Scientist: A phenylalanine sits at the start of one of the target's strands, with leucines right behind it. The protein is a bactofilin family member from Phascolarctobacterium faecium, possibly a single domain of it.

The target reads: TMFGKNKKDVVAVSTLPLEEFEFLLGRNSILCGNLQTKGASRIDGHFKGIIVSENDVLIGPNGVIEANIFGENVTVAGNVTGNIVARGTLEILASGVLNGDIKAGSLVVEPGAVLRGNIGGIEGIENPELSQAGVSE

The starting design, a 77-residue minibinder, reads: MRIIVKLDQEELLKVKEVELINEEDVTVEFKDGIYYVNVGDTSLSFNATSIIDGEIEFFYGNKRLTITKDEIEYEED

Predicted complex (target, then binder):
């Protein structure tokens, strides 16, 4: 398709790093479905279903998640019901609440966070007894 | 380039299948009450009964797809 049409499209304008997220769910939406990503995702609304990411997943403080989450690094500042598998780090921030089982390379729990469920396999856990709301048996 | 598709949920539910966006690396299809969205390597499917009261945004290189209650907007710089 060679023609005199302008071909300014050869410019590889970097849009990075706008927010470094390839997917964003805003605060007021409620989705029931399946999400798969290779890039980072931020979820500030309500999501029900399954989330599978090859990269980072951030659940914002207003996020309400009813899903199983598979990701690289997973940060929970909102409310999650479901199981989380993080190949790298699972971090539960002070406002975060997680009800479900976890498996992660490492676990970081801020004071005030709530974690209820079984921990199935953690490598490199730092101070888990100091920060966990639930008592390990 | 910019493409806007206005969404009429009542009319969409009357068809078995329709392709709403079909661009390089960006497709949106509605089939049997489910939206199927593909933007680069991101794949989202969701039921038509979902409540969209804000924006769902996808970014891939110089491409942006935004879905709201009333429309789908595709932009490419």

How do they meet?

Colleague: The structures, and every gain, loss or tie in binding, are computational estimates rather than measurements. Binder strand 5 pairs through its backbone with the target from C32 to Q36, and strand 6 pairs with target E22 and L24. Binder L44, I56 and F58 gather around that phenylalanine, F23, while the loop joining the strands follows target G26 to C32.

Scientist: If the binder carried D53R, would its predicted binding get stronger?

Colleague: No, it would weaken instead. Both side chains rest against target N28 from the binder's loop. The contacts don't explain the drop, though the reversed charge or extra length may suit this polar spot less well. D53 stays.

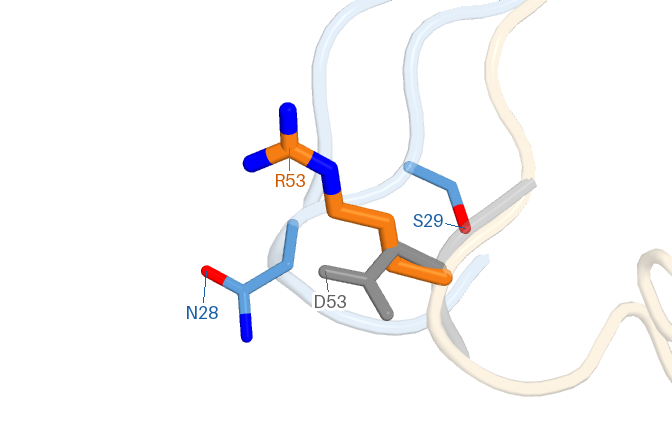
D53R beside target N28 and S29, with the old side chain in gray, the new one in orange and target residues in blue. Throughout, dashed lines are the polar contacts of just the one model drawn; the description keeps to bonds found in a majority of the models.

Scientist: True or false: L44A would favor binding.

Colleague: False; it is predicted to disfavor binding heavily. Binder L44 reaches from strand 5 to target F23, L35 and F47, and with alanine the complex has no reliable model. A methyl group is probably too small to fill that hydrophobic patch, so leucine remains.

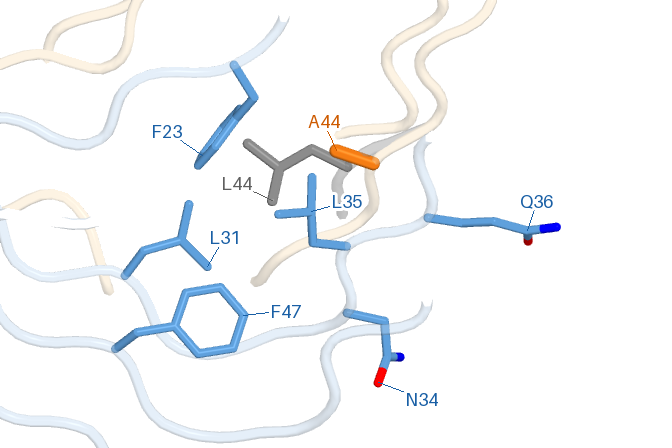
L44A with target F23, L31, N34, L35, Q36 and F47.

Scientist: Does E55P weaken binding?

Colleague: No, it is predicted to strengthen it, and joins the working design. Either residue makes a backbone hydrogen bond with target G26, so the contacts offer no reason. Proline restricts the backbone and may help hold the loop in shape just before strand 6.

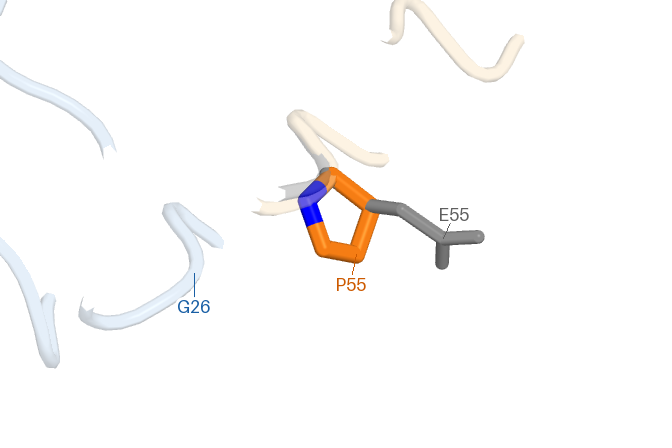
E55P near target G26, with the old binder laid onto the new pose.

Scientist: Verdict on I52T/I56L/E57V/F59N?

Colleague: Strongly detrimental in the prediction, so all are dropped. In the working design, loop residue I52 grazes target S29 and L31, and I56 lies against target F23, L25 and L31. Binder E57 and F59 pair with and lean on target L24 and E22, respectively. The mutant cannot be placed with confidence. Reshaping so much of strand 6 may upset its fit, but no single mutation can be blamed.

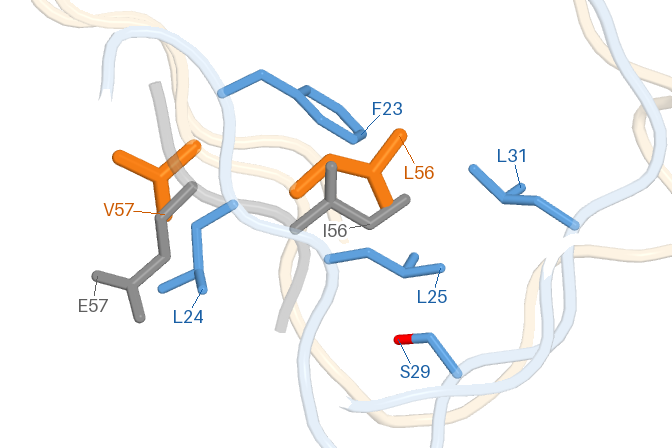
I56L and E57V with target F23, L24, L25, S29 and L31.

Scientist: If S43K were made, would binding suffer?

Colleague: No, predicted binding would actually improve, and the lysine is kept. This strand 5 position pairs with target Q36 through the backbone both before and after. No new contact accounts for the gain, although a positive charge might suit a target that is acidic overall.

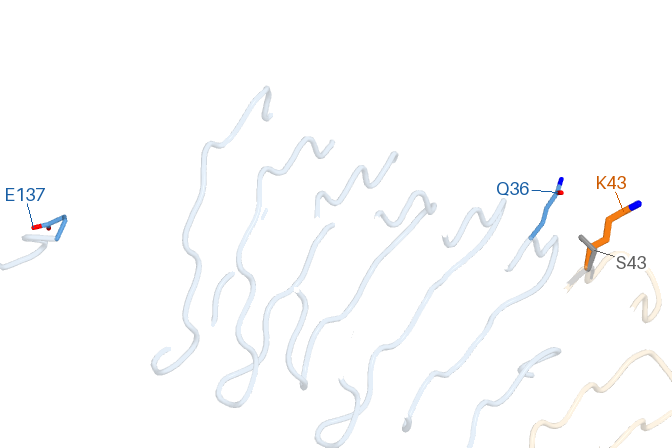
S43K with target Q36 and E137.

Scientist: Is the I51K mutant predicted to be the better binder?

Colleague: Yes, predicted better, and it becomes the working design. Like isoleucine, lysine at this loop position makes a backbone hydrogen bond with target I30 and lies against it. Its hydrocarbon stem can plausibly cover I30 while the charged tip reaches water, though the unchanged contacts leave the advantage unexplained.

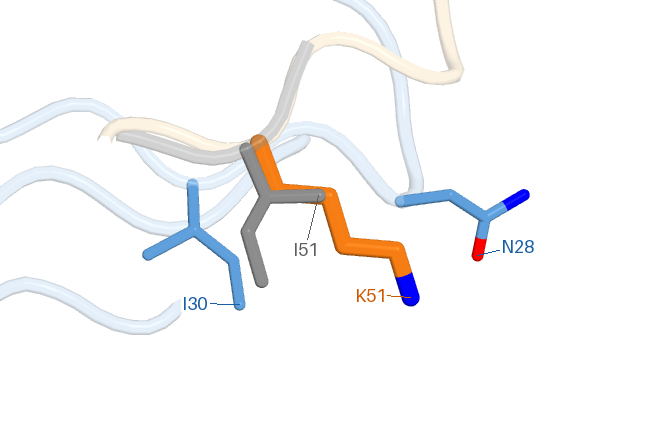
I51K with target N28 and I30.

Scientist: Would S45D/Y74F make binding stronger?

Colleague: No, predicted binding would stay about the same, so the pair is not adopted. Binder S45 in strand 5 only pairs with the backbone of target N34, whereas aspartate adds a further hydrogen bond and close contact with that residue. Position 74, in binder strand 8, has no lasting target contact either way. Extra contacts evidently need not add up to a gain.

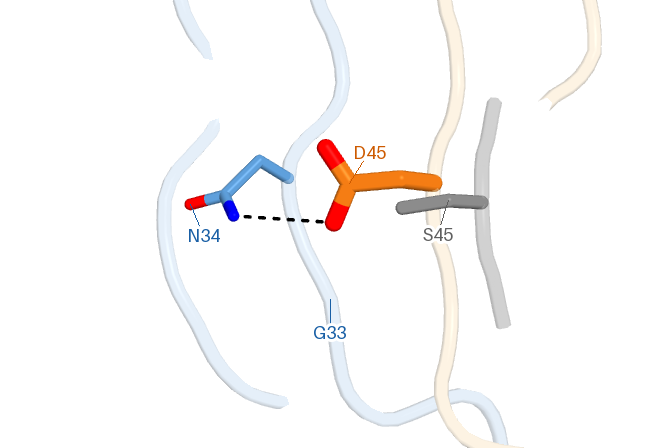
S45D with target G33 and N34.

Scientist: True or false: L44F would favor binding.

Colleague: False; the prediction is much worse, and L44 stays. Leucine here touches target F23, L31, L35 and F47. Phenylalanine keeps these and reaches target N34, and hydrogen bonds appear from binder T42 to target T37 and from binder G54 to target R27. But binder F46 loses its contact with target L31. The ring may crowd its neighbors. Together with the alanine result, this suggests a space sized for leucine.

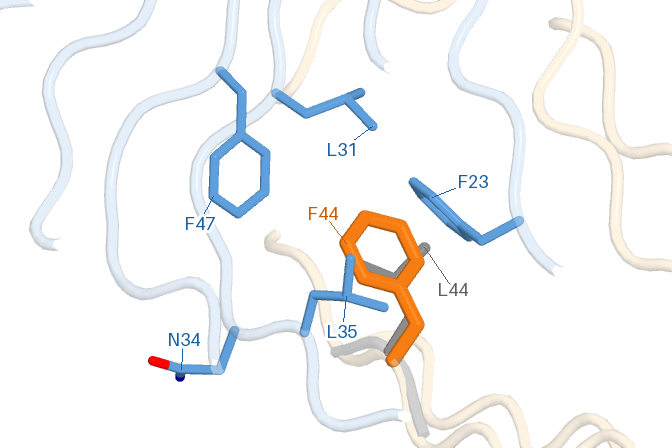
L44F with target F23, L31, N34, L35 and F47.

Scientist: Does S50T weaken binding?

Colleague: Yes, by a wide margin in the prediction, so serine is retained. Binder S50 nestles against target L31 and hydrogen-bonds to the backbone of target C32. Threonine still touches L31 but loses that bond. Its added methyl probably keeps the hydroxyl from lining up in a tight part of the loop.

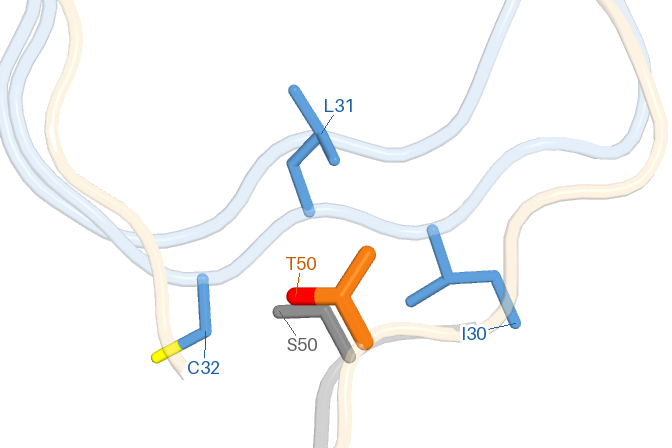
S50T with target I30, L31 and C32.

Scientist: Verdict on F58Y?

Colleague: Predicted to be very detrimental, and F58 stays. Both rings sit against target F23 from strand 6, so the contacts don't reveal why. One possibility is that tyrosine's hydroxyl lands in hydrophobic surroundings with no hydrogen-bond partner.

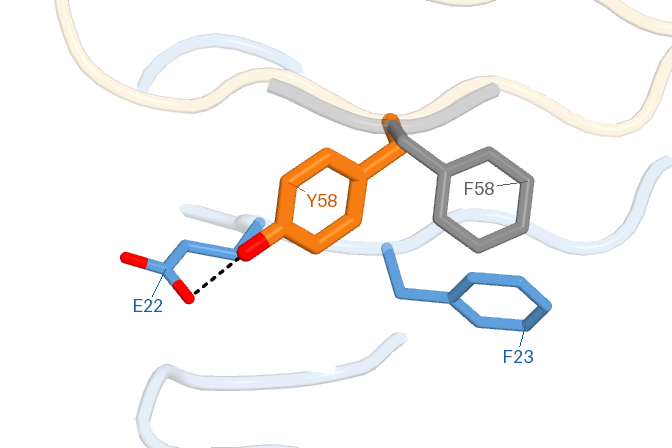
F58Y with target E22 and F23, with the old binder laid onto the new pose.

Scientist: If K51S were made, would binding suffer?

Colleague: Yes, predicted binding would suffer, so lysine remains. Serine preserves the backbone bond with target I30 but no longer lies against that residue. Isoleucine and lysine both do, which suggests this position needs enough side chain to cover I30.

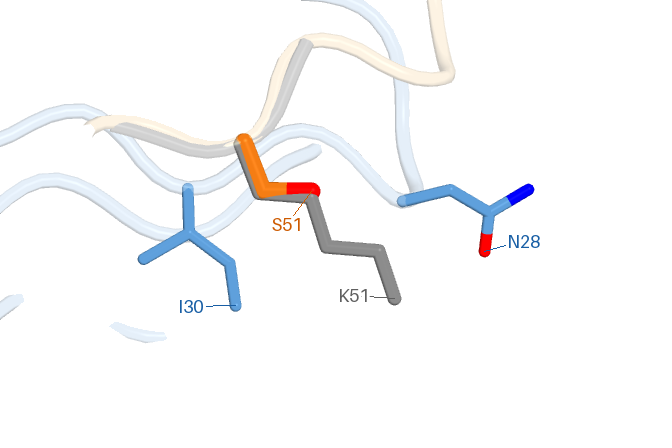
K51S with target N28 and I30.

Scientist: Is Y35L/S45D predicted to be the better binder?

Colleague: Yes, predicted better, and both mutations carry forward. Aspartate again adds a hydrogen bond and close contact with target N34, and binder N47 now touches target C32. Binder position 35, in strand 4, makes no consistent target contact with either side chain. Since S45D was neutral alongside Y74F, its companion seems to matter, but neither mutation can take sole credit.

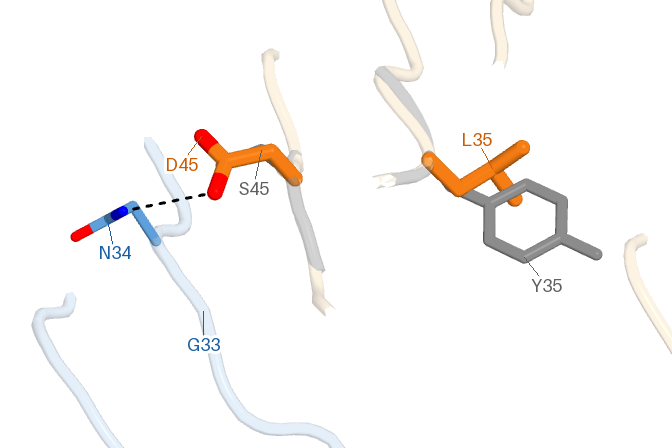
The S45D/Y35L mutant near target G33 and N34.

Scientist: With D45T, would binding get stronger?

Colleague: No, it is expected to weaken, and D45 stays. Threonine keeps only the backbone pairing with target N34, giving up the additional bond and close contact. Binder L44 also loses touch with target L31, and binder N47 with target C32. Aspartate's carboxylate can accept a hydrogen bond from an asparagine amide, which may help seat strand 5 in this design.

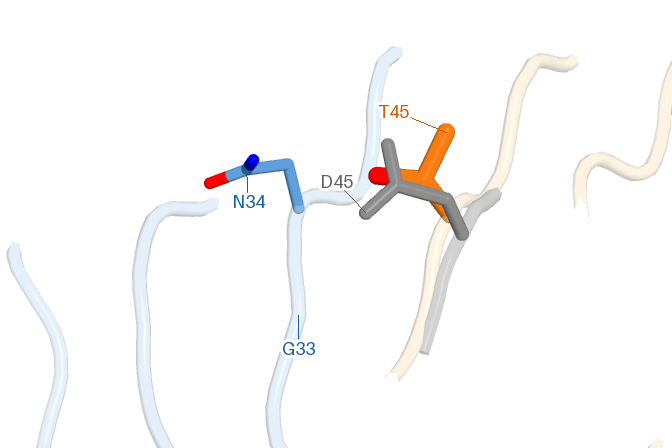
D45T with target G33 and N34.

Scientist: True or false: V5T/V15E/T49D/Y74F would favor binding.

Colleague: True, according to the prediction, and the whole set enters the working design. In the loop, binder T49 only brushes target C32, while D49 settles against it and binder N47 loses its side contact there. Binder positions 5 in strand 1, 15 in a loop and 74 in strand 8 have no sustained target contact before or after. They could act through the binder's own fold, so the gain can't be assigned to D49.

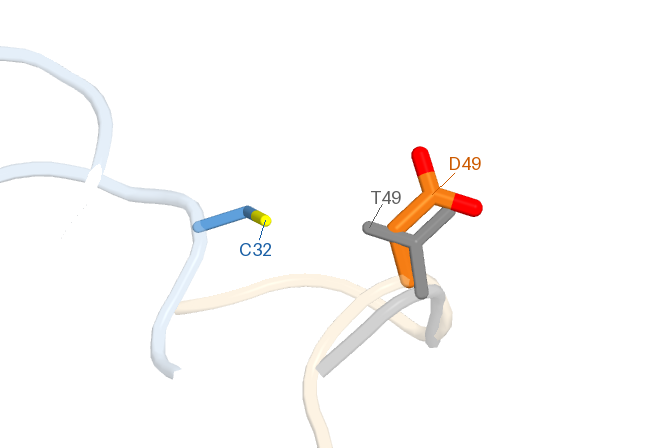
T49D beside target C32.

Scientist: Does T42S/D45E/N47M/E57R weaken binding?

Colleague: Yes, it is predicted to, and none of it is kept. On strand 5, S42 stays against target T37 and gains hydrogen bonds to target E22 and the K38 backbone, but loses threonine's contact with target F23. E45 retains only backbone pairing with target N34, while M47 adds contact with target C32. On strand 6, R57 meets target L24 as glutamate does.

Elsewhere, binder K51 gains contact with target I30, binder F58 replaces F59 against target E22, and binder D49 leaves target C32. The losses at F23 and N34 may outweigh the additions, but these mutations can't be separated.

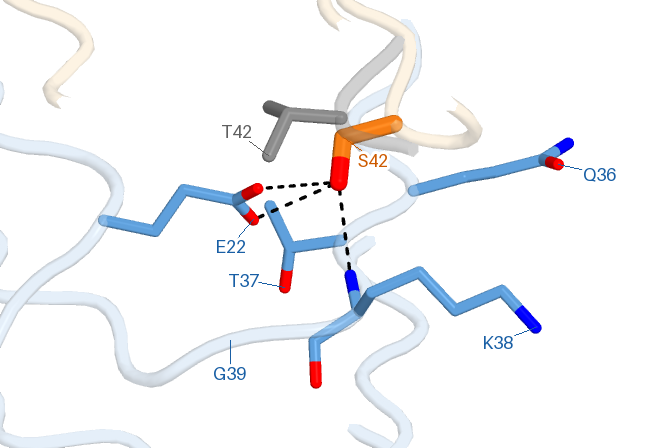
T42S with target E22, Q36, T37, K38 and G39, with the old binder laid onto the new pose.

Scientist: Verdict on D45V/S50M?

Colleague: Severely detrimental as modelled, so the working design stands. No dependable arrangement of the complex emerges. Valine and methionine lack the polar groups with which binder D45 bonds to target N34 and binder S50 to the target C32 backbone. Methionine may also be too bulky there. Either mutation, or both, could be responsible.

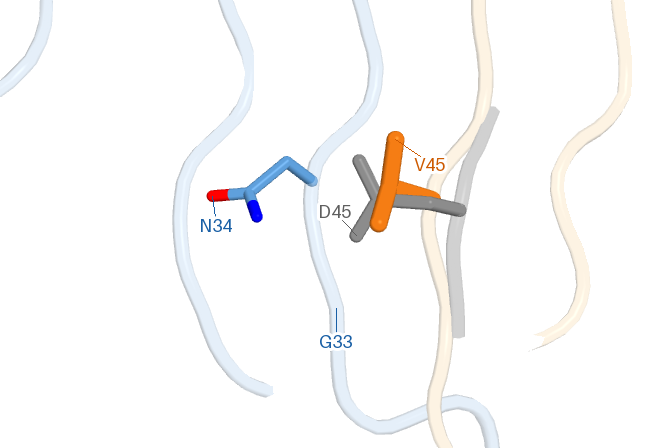
D45V with target G33 and N34, with the mutant laid onto the earlier design's pose.

Scientist: If G54L/P55I/E57L/F59L were made, would binding suffer?

Colleague: Yes, predicted binding would suffer, and the set is discarded. The loop and strand 6 appear to slip by one residue. Binder L54 keeps glycine's bond to target S29 and takes over the target G26 pairing from position 55, while I55 turns to target F23 and L25. Binder I56 leaves F23 and inherits the target L24 pairing from position 57. L57 now touches F23, and L59 loses hold of target E22 and L24.

Binder D41 gains a salt bridge with target K38, and binder I52 settles on target L31, but binder T42 loses target F23 and binder L44 loses target F47. The shifted pairing probably fits less well, though no one mutation is isolated.

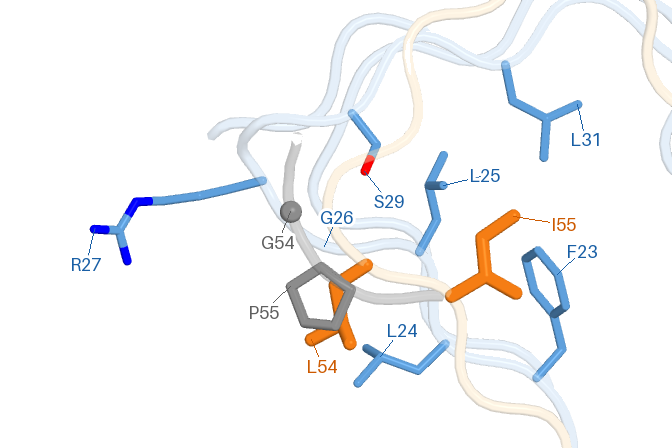
G54L and P55I with target F23, L24, L25, G26, R27, S29 and L31.

Scientist: Which design comes out best overall?

Colleague: The one carrying V5T/V15E/Y35L/S43K/S45D/T49D/I51K/E55P/Y74F. It is predicted to bind far better than the start, with a confidently modelled interface.

Its sequence is: MRIITKLDQEELLKEKEVELINEEDVTVEFKDGILYVNVGDTKLDFNADSKIDGPIEFFYGNKRLTITKDEIEFEED

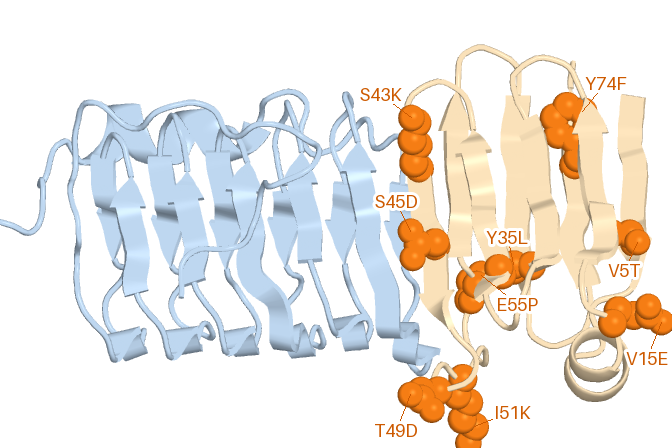
The whole final complex, with the target in pale blue, the binder in pale orange and side chains that differ from the start as orange spheres.

Scientist: What does this target want from a binder?

Colleague: The predictions favor paired strands around a closely fitted hydrophobic center. Binder positions 43, 45 and 47 pair with target Q36, N34 and C32, and positions 57 and 59 with target L24 and E22. Leucine at 44 fits target F23, L31, L35 and F47, and phenylalanine at 58 meets F23. Binder F46 and I56 also cover this patch, though neither is varied alone.

Around that center, the predictions favor a small serine at 50 for the target C32 backbone, lysine at 51 to cover target I30, lysine at 43 and proline at 55. They prefer aspartate to threonine at 45 and to arginine at 53. They argue against alanine or phenylalanine at 44, extra bulk at 50, a short side chain at 51, a hydroxyl on the ring at 58, and sweeping changes to strand 6 and the loop before it.